The target is the DUF2922 domain-containing protein from Lactobacillus.

Target sequence: MSKVLKLSFTNSADKKTSLSLPYAKEGLDEGTVRSAMATICEAKVFAVDGVDQYQKPVSAKCVETTTTAIFDDSQSVETN

Starting minibinder sequence: SLLLVFVARANSFDEMVQIARDKIREFGVDPSGLVVRFDEKKQTAEAEQILRDENGDVLFQVFARAHRKGNKPWKVLMLPNISDEFLKQQ

In silico complex, binder last:
Amino acid sequence: MSKVLKLSFTNSADKKTSLSLPYAKEGLDEGTVRSAMATICEAKVFAVDGVDQYQKPVSAKCVETTTTAIFDDSQSVETN
Amino acid sequence: SLLLVFVARANSFDEMVQIARDKIREFGVDPSGLVVRFDEKKQTAEAEQILRDENGDVLFQVFARAHRKGNKPWKVLMLPNISDEFLKQQ
Repeated sequence: MSKVLKLSFTNSADKKTSLSLPYAKEGLDEGTVRSAMATICEAKVFAVDGVDQYQKPVSAKCVETTTTAIFDDSQSVETN
Repeated sequence: SLLLVFVARANSFDEMVQIARDKIREFGVDPSGLVVRFDEKKQTAEAEQILRDENGDVLFQVFARAHRKGNKPWKVLMLPNISDEFLKQQ
């Protein structure tokens, strides 16, 4: 089970980019996240081939992934 | 929770790592747990430290990403994420 805070932006070429934090705790409010994203955009920190990667904020999502096995034989091999 | 953004520049990889450690120390955290990954081909680095409580819940997390083009200084973006529980302990 993993949780990731995914911050989505558009770059200066009007294409989607994202910045994911490896883990995010519950309780981040909209104002705090919007302020952080605005600061990232204003900093103009990451340009790739002249394209500013974080120009406009688009969305912020907490993404939680849960894997439930339906079938997994990787632990059953004991003969041979 | 509190999510902060810090931006910095560094003239070397070692200076960049020290900037991250110093920032972690400003929150009263021992930066010895900082894990740094360097991709020499892309000239990027990522760093992370996570503190958890006894239940495995995150108390304090910092994530940093850095990039360098050619001989220019490293550009560093640092994002501390601090739980309300940790803030109350301060």

All structures and outcomes here come from computation, and none is measured in an experiment.

## Trial 1: K75E and L77E

What happens when K75E and L77E put two glutamates on the binder's fifth strand?

Predicted affinity falls far below that of the starting design, which remains the current lead. Binder Lys75 originally rests against target Val45, and binder Leu77 against target Ile40. The edited binder cannot be placed reliably. Negative charge probably suits this hydrophobic patch poorly, though either edit could be responsible.

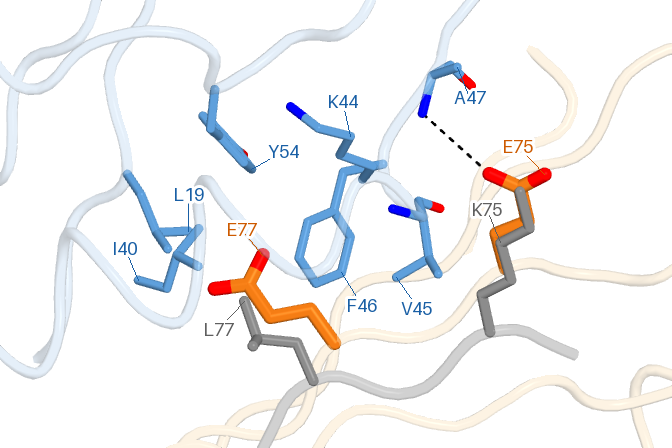
K75E and L77E near target Ile40, Val45 and Phe46, with old side chains in gray, new ones in orange and target residues in blue. Each close-up shows one of several predicted models, with close polar atoms joined by dashes; some don't hold up in repeat predictions, and the text doesn't count them.

## Trial 2: K75R

How does K75R, an exchange of one positive side chain for another, fare?

It is predicted to be harmless but no improvement, so the current lead stands. Binder Arg75 keeps the contact with target Val45, hydrogen bonds to its backbone and reaches target Phe46. These extra contacts bring no evident advantage.

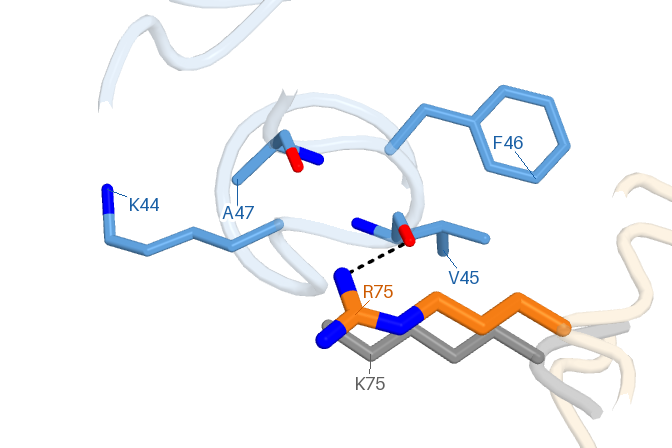
K75R beside target Lys44, Val45 and Phe46.

## Trial 3: V7M and L77Y

What follows from larger side chains on the binder's first and fifth strands, through V7M and L77Y?

The pair is expected to reduce affinity and is dropped. In the current lead, binder Val7 meets target Ala43 and Val45, while binder Leu77 meets target Ile40. No dependable bound structure emerges for the variant, perhaps because one or both replacements crowd this surface.

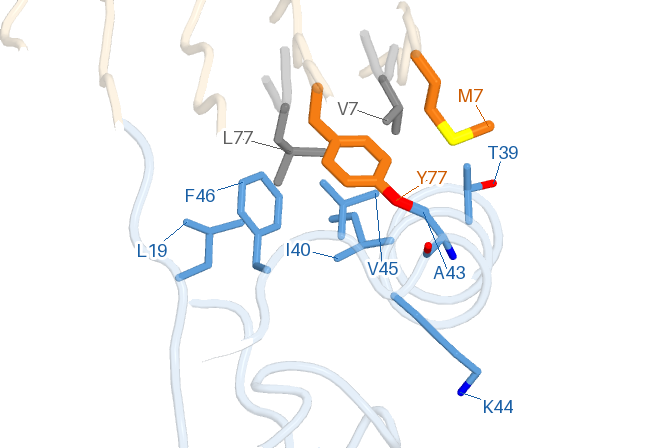
V7M and L77Y with target Ile40, Ala43 and Val45.

## Trial 4: D57N and V58W

Do D57N and V58W, which remove a charge and add an aromatic ring in a binder loop, alter the prediction?

Predicted affinity stays about level, and neither edit is kept. Binder Asp57 only grazes target Lys25, and Asn57 has no consistent partner. Binder Trp58 lies against target Ala24, whereas Val58 brushes target Tyr23 and Lys25. This loop seems peripheral in the current lead.

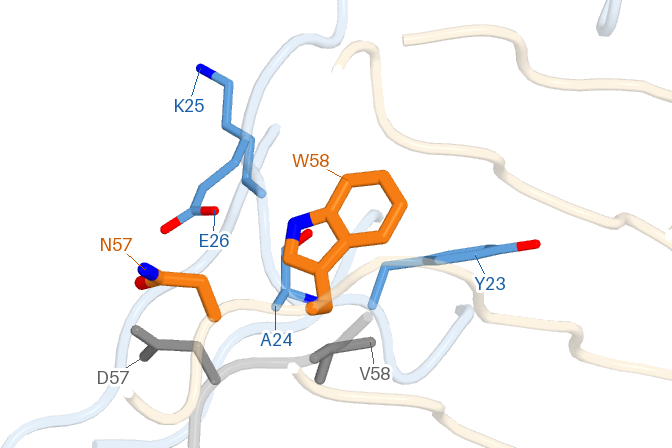
D57N and V58W near target Tyr23, Ala24 and Lys25.

## Trial 5: R65L and K75R

What if R65L, on the binder's fourth strand, accompanies K75R?

The variant scores about the same as the current lead and is set aside. Binder Leu65 touches target Leu19 and Phe46 just as Arg65 does, suggesting that arginine serves here through its hydrocarbon stem. Binder Arg75 stays on target Val45. Elsewhere, binder Leu77 gains target Phe46, and binder Gln61 trades target Tyr23, hydrogen bond included, for Pro22.

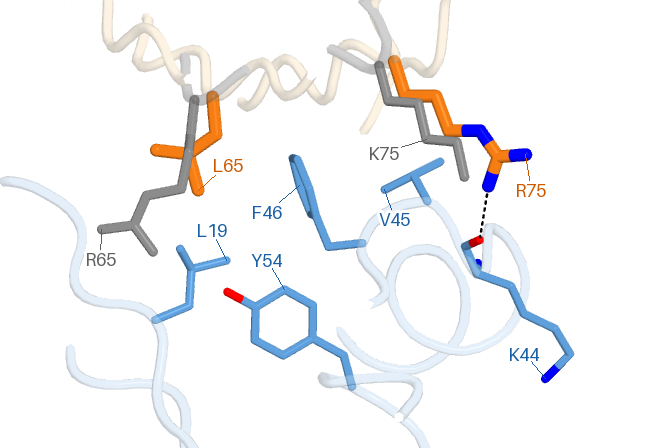
R65L and K75R with target Leu19, Val45 and Phe46.

## Trial 6: A66M

What does lengthening a fourth-strand side chain with A66M do?

The edit is predicted to be neutral and is not carried forward. Binder Met66, like the alanine, hardly reaches target Phe46, so the added length appears to go unused. New contacts of binder Val58 with target Ala24 and binder Gln61 with target Pro22 make no clear difference.

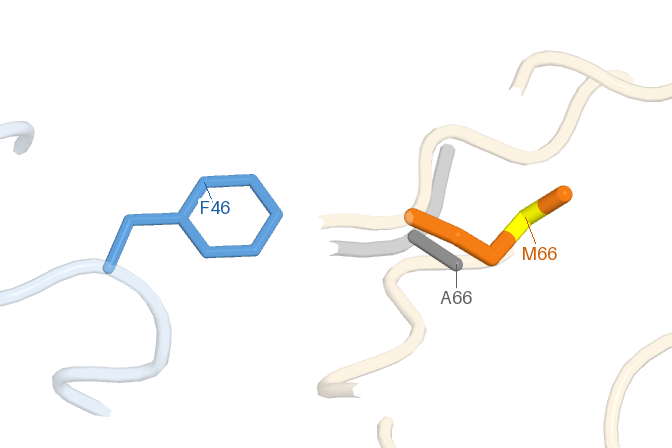
A66M and target Phe46.

## Trial 7: L79E

How does the binder respond to L79E, in the loop after its fifth strand?

It becomes a poorer predicted binder, and the leucine stays. Binder Leu79 sits against target Leu19 and Leu21, while the glutamate variant has no convincing placement. A likely reason is the cost of stripping water from a carboxylate beside two leucines that cannot compensate its charge.

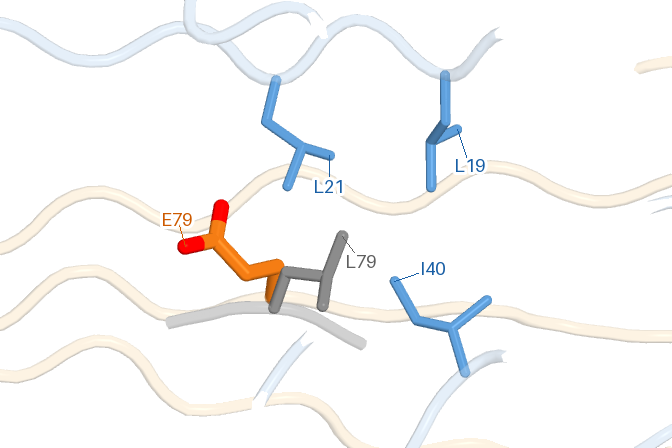
L79E near target Leu19, Leu21 and Ile40.

## Trial 8: F63Q

What comes of F63Q, which replaces a ring on the fourth strand with an amide?

Predicted affinity rises, and this variant becomes the current lead. Binder Phe63 leans on target Leu21 and Pro22, whereas Gln63 hydrogen bonds to the backbone of target Ser20. An amide plausibly suits the exposed backbone of this target strand.

The surroundings shift too. Binder Ser1 gains a hydrogen bond to the backbone of target Gly27, binder Ile50 meets target Pro22, and binder Asp53 forms a salt bridge with target Lys25. Binder Gln61 lets go of target Tyr23, and binder Leu79 of target Leu21.

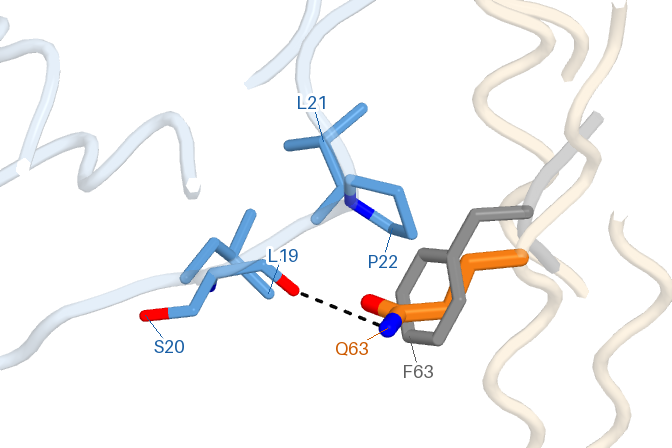
F63Q alongside target Ser20, Leu21 and Pro22.

## Trial 9: S1N and L59F

With Gln63 in the binder, what is the effect of S1N at the amino terminus and L59F on the fourth strand?

The pair is predicted to be harmful and is discarded. Binder Ser1 hydrogen bonds with target Glu26 and Gly27 and touches Leu28, while binder Leu59 only skims target Lys25. The variant's bound position is uncertain. Disturbing the serine's network is a plausible cause, but the phenylalanine may also contribute.

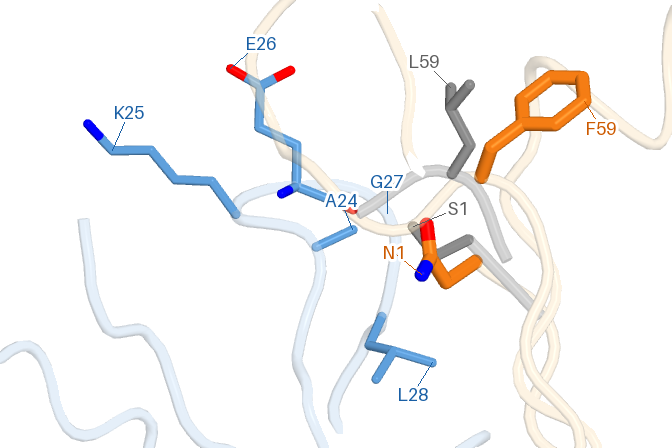
S1N and L59F with target Lys25, Glu26, Gly27 and Leu28.

## Trial 10: R65V and S83N

Where do the strand edit R65V and the loop edit S83N leave the design?

It scores below the current lead, which is retained. Binder Val65 scarcely reaches target Leu19 and Phe46, both of which Arg65 contacts. Binder Ser83 rests on target Lys25, but Asn83 merely brushes target Glu26.

Binder Ser1 also loses hydrogen bonds to target Glu26 and Gly27, and binder Asp53 loses its salt bridge, although binder Leu79 regains target Leu21. Valine may be too short where leucine suffices in trial 5, but its effect is not isolated.

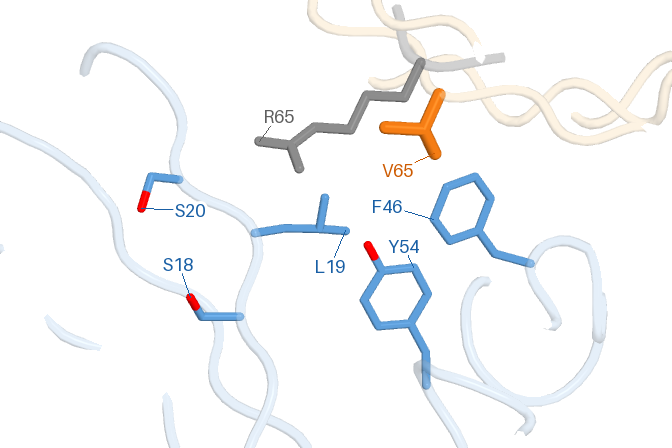
R65V near target Leu19, Ser20 and Phe46.

## Trial 11: K75L and N81R

What happens when K75L removes a positive charge from the fifth strand and N81R adds one to the following loop?

Predicted affinity falls sharply, so both edits are left behind. Binder Asn81 nestles against target Ala24 and hydrogen bonds to its backbone, and binder Lys75 contacts target Val45. A long arginine might not reproduce the asparagine's close fit, but without a trustworthy model of this complex the cause stays open.

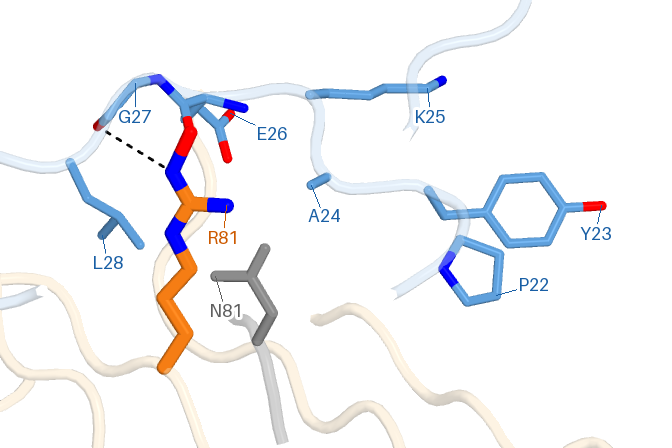
N81R with target Tyr23, Ala24 and Lys25.

## Trial 12: V5L

How much does the single extra carbon of V5L matter?

The edit is expected to reduce affinity greatly and is rejected. Binder Val5, in the amino-terminal loop, fits against Ala36, Thr39 and Ile40 on a target helix. With leucine, no reliable binding arrangement is found. Both residues are hydrophobic, so size or branching is the likely difficulty.

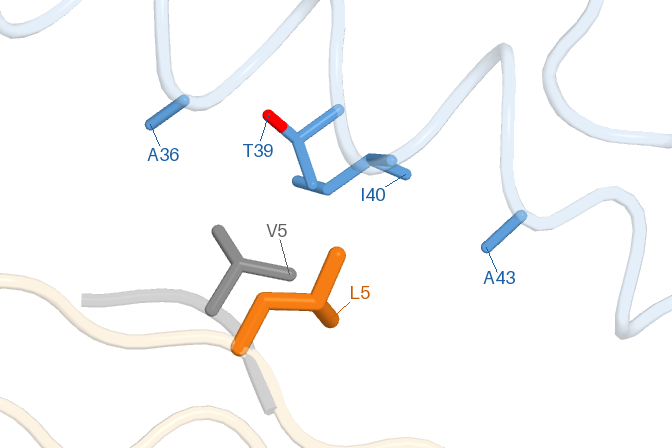
V5L beside target Ala36, Thr39 and Ile40.

## Trial 13: H67Q and K75R

What results from combining H67Q on the fourth strand with K75R on the fifth?

The combination is expected to enhance affinity, and both edits join F63Q in the current lead. Binder Gln67 keeps the histidine's contact with target Phe46, and binder Arg75 keeps the lysine's with target Val45, so their own contacts do not explain the gain.

A new hydrogen bond from binder Arg65 to the backbone of target Ser20 may contribute. K75R is neutral in trial 2, but on a different background, so neither edit can take sole credit.

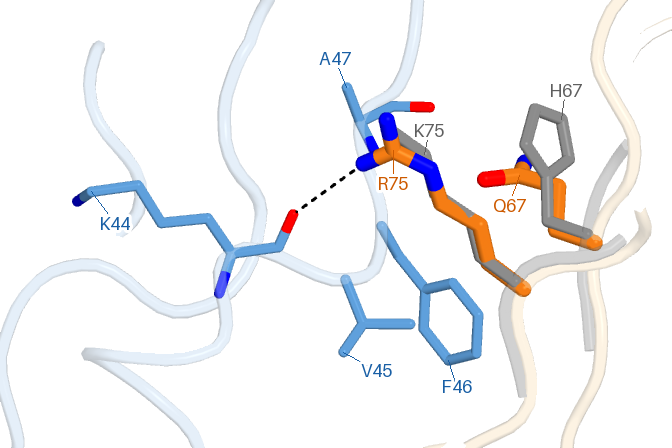
H67Q and K75R with target Val45 and Phe46.

## Trial 14: L79T

How does a small, polar, uncharged residue fare in the binder loop through L79T?

The edit is predicted to be helpful and enters the current lead. Binder Leu79 by now rests on target Ile40, while Thr79 only lightly touches target Leu19, Leu21 and Ile40. Binder Glu48, Val58 and Gln63 gain contacts with target Pro22, Tyr23 and Leu21, respectively. The smaller residue may let the partners settle together without bringing the charge that glutamate does in trial 7.

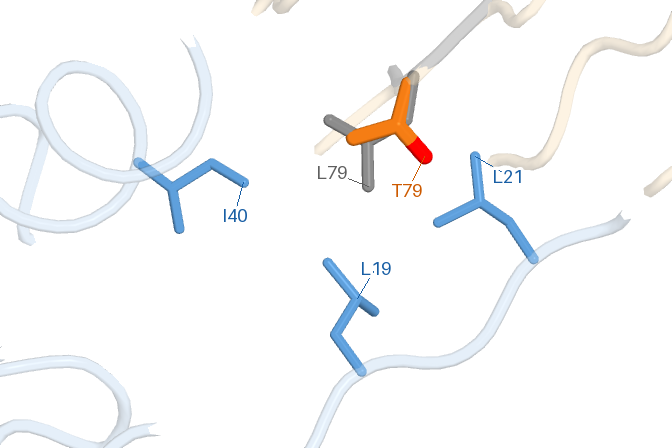
L79T near target Leu19, Leu21 and Ile40.

## Trial 15: L2Y and S83M

What do L2Y and S83M, two bulkier residues in binder loops, bring?

They give a much poorer predicted binder, and the current lead holds. Binder Leu2 makes only glancing contact with target Leu28, and binder Ser83 lies against target Lys25. The variant cannot be positioned with confidence. Both trials that enlarge binder Ser83 lower predicted affinity, hinting at limited room, but each includes a second edit.

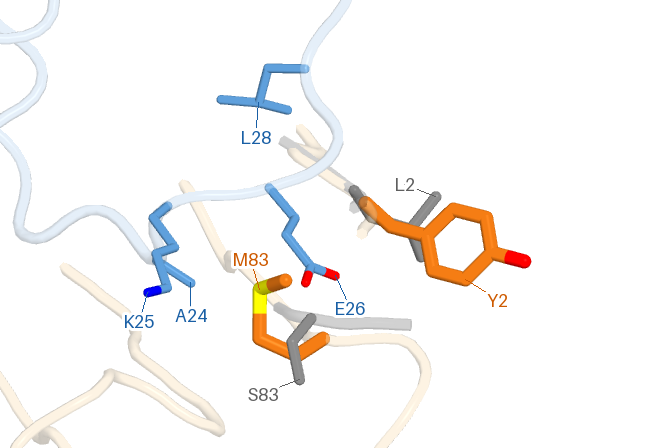
L2Y and S83M with target Lys25, Glu26 and Leu28.

## Trial 16: L3A and A66Q

What is the effect of trimming a loop residue with L3A while extending a strand residue with A66Q?

The variant scores far below the current lead and is not adopted. Binder Leu3 spans target Leu28 and Ala36, whereas binder Ala66 hardly meets target Phe46. No credible complex is obtained after the edits. Since methionine is tolerated at binder position 66 in trial 6, losing the leucine's hydrophobic contact is the likelier cause, though unproven.

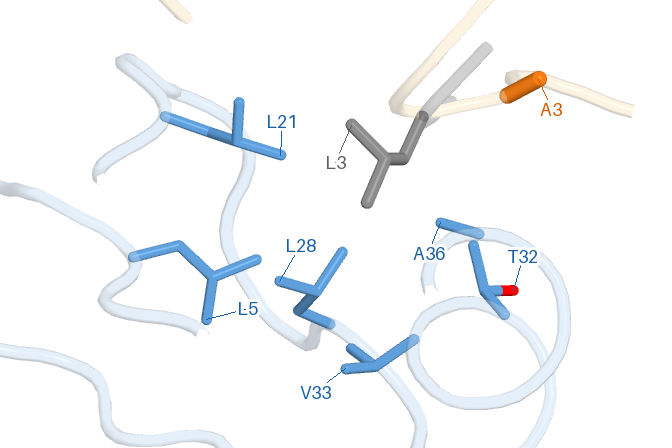
L3A near target Leu28, Thr32, Val33 and Ala36.

## What the predictions favor

The best design overall comes from trial 14. It carries F63Q, H67Q, K75R and L79T, has a confidently modelled interface and is a far better predicted binder than the starting design.

Final sequence: SLLLVFVARANSFDEMVQIARDKIREFGVDPSGLVVRFDEKKQTAEAEQILRDENGDVLFQVQARAQRKGNKPWRVLMTPNISDEFLKQQ

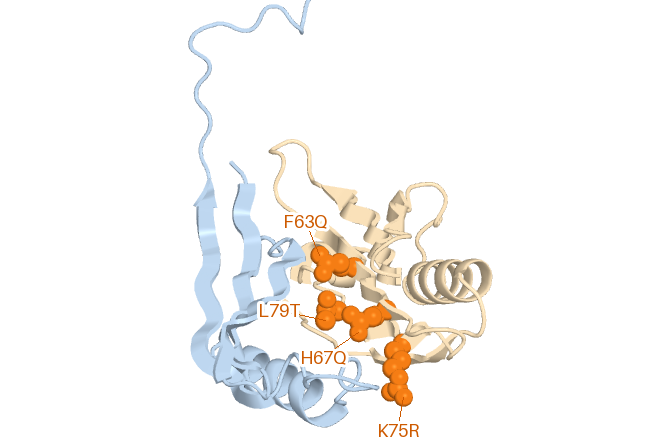
The whole final complex, with the target in pale blue, the binder in pale orange and side chains that differ from the start as orange spheres.

On the target's hydrophobic surface, the predictions favor aliphatic side chains of closely matched size. Binder Leu3 covers target Leu28 and Ala36, binder Val5 fits the target helix, and binder Val7 and Leu77 lie on target Val45, with the leucine also reaching target Ile40 and Phe46. Around target Phe46, long side chains with polar tips serve well, as binder Arg65, Gln67 and Arg75 illustrate.

From target Ser20 to Gly27, the predictions favor hydrogen bonds to the backbone. Binder Gln63 and Arg65 engage target Ser20, binder Asn81 engages target Ala24, and binder Ser1 engages target Gly27. The acidic binder residues Asp53 and Glu85 form salt bridges with target Lys25, and a small, uncharged threonine is preferred at binder position 79.

Single edits argue against leucine at binder position 5 and glutamate at 79. Paired edits argue, less specifically, against acids at binder positions 75 and 77, more bulk at 7 and 77, much shorter residues at 3 or 65, and larger replacements for binder Ser1, Asn81 or Ser83.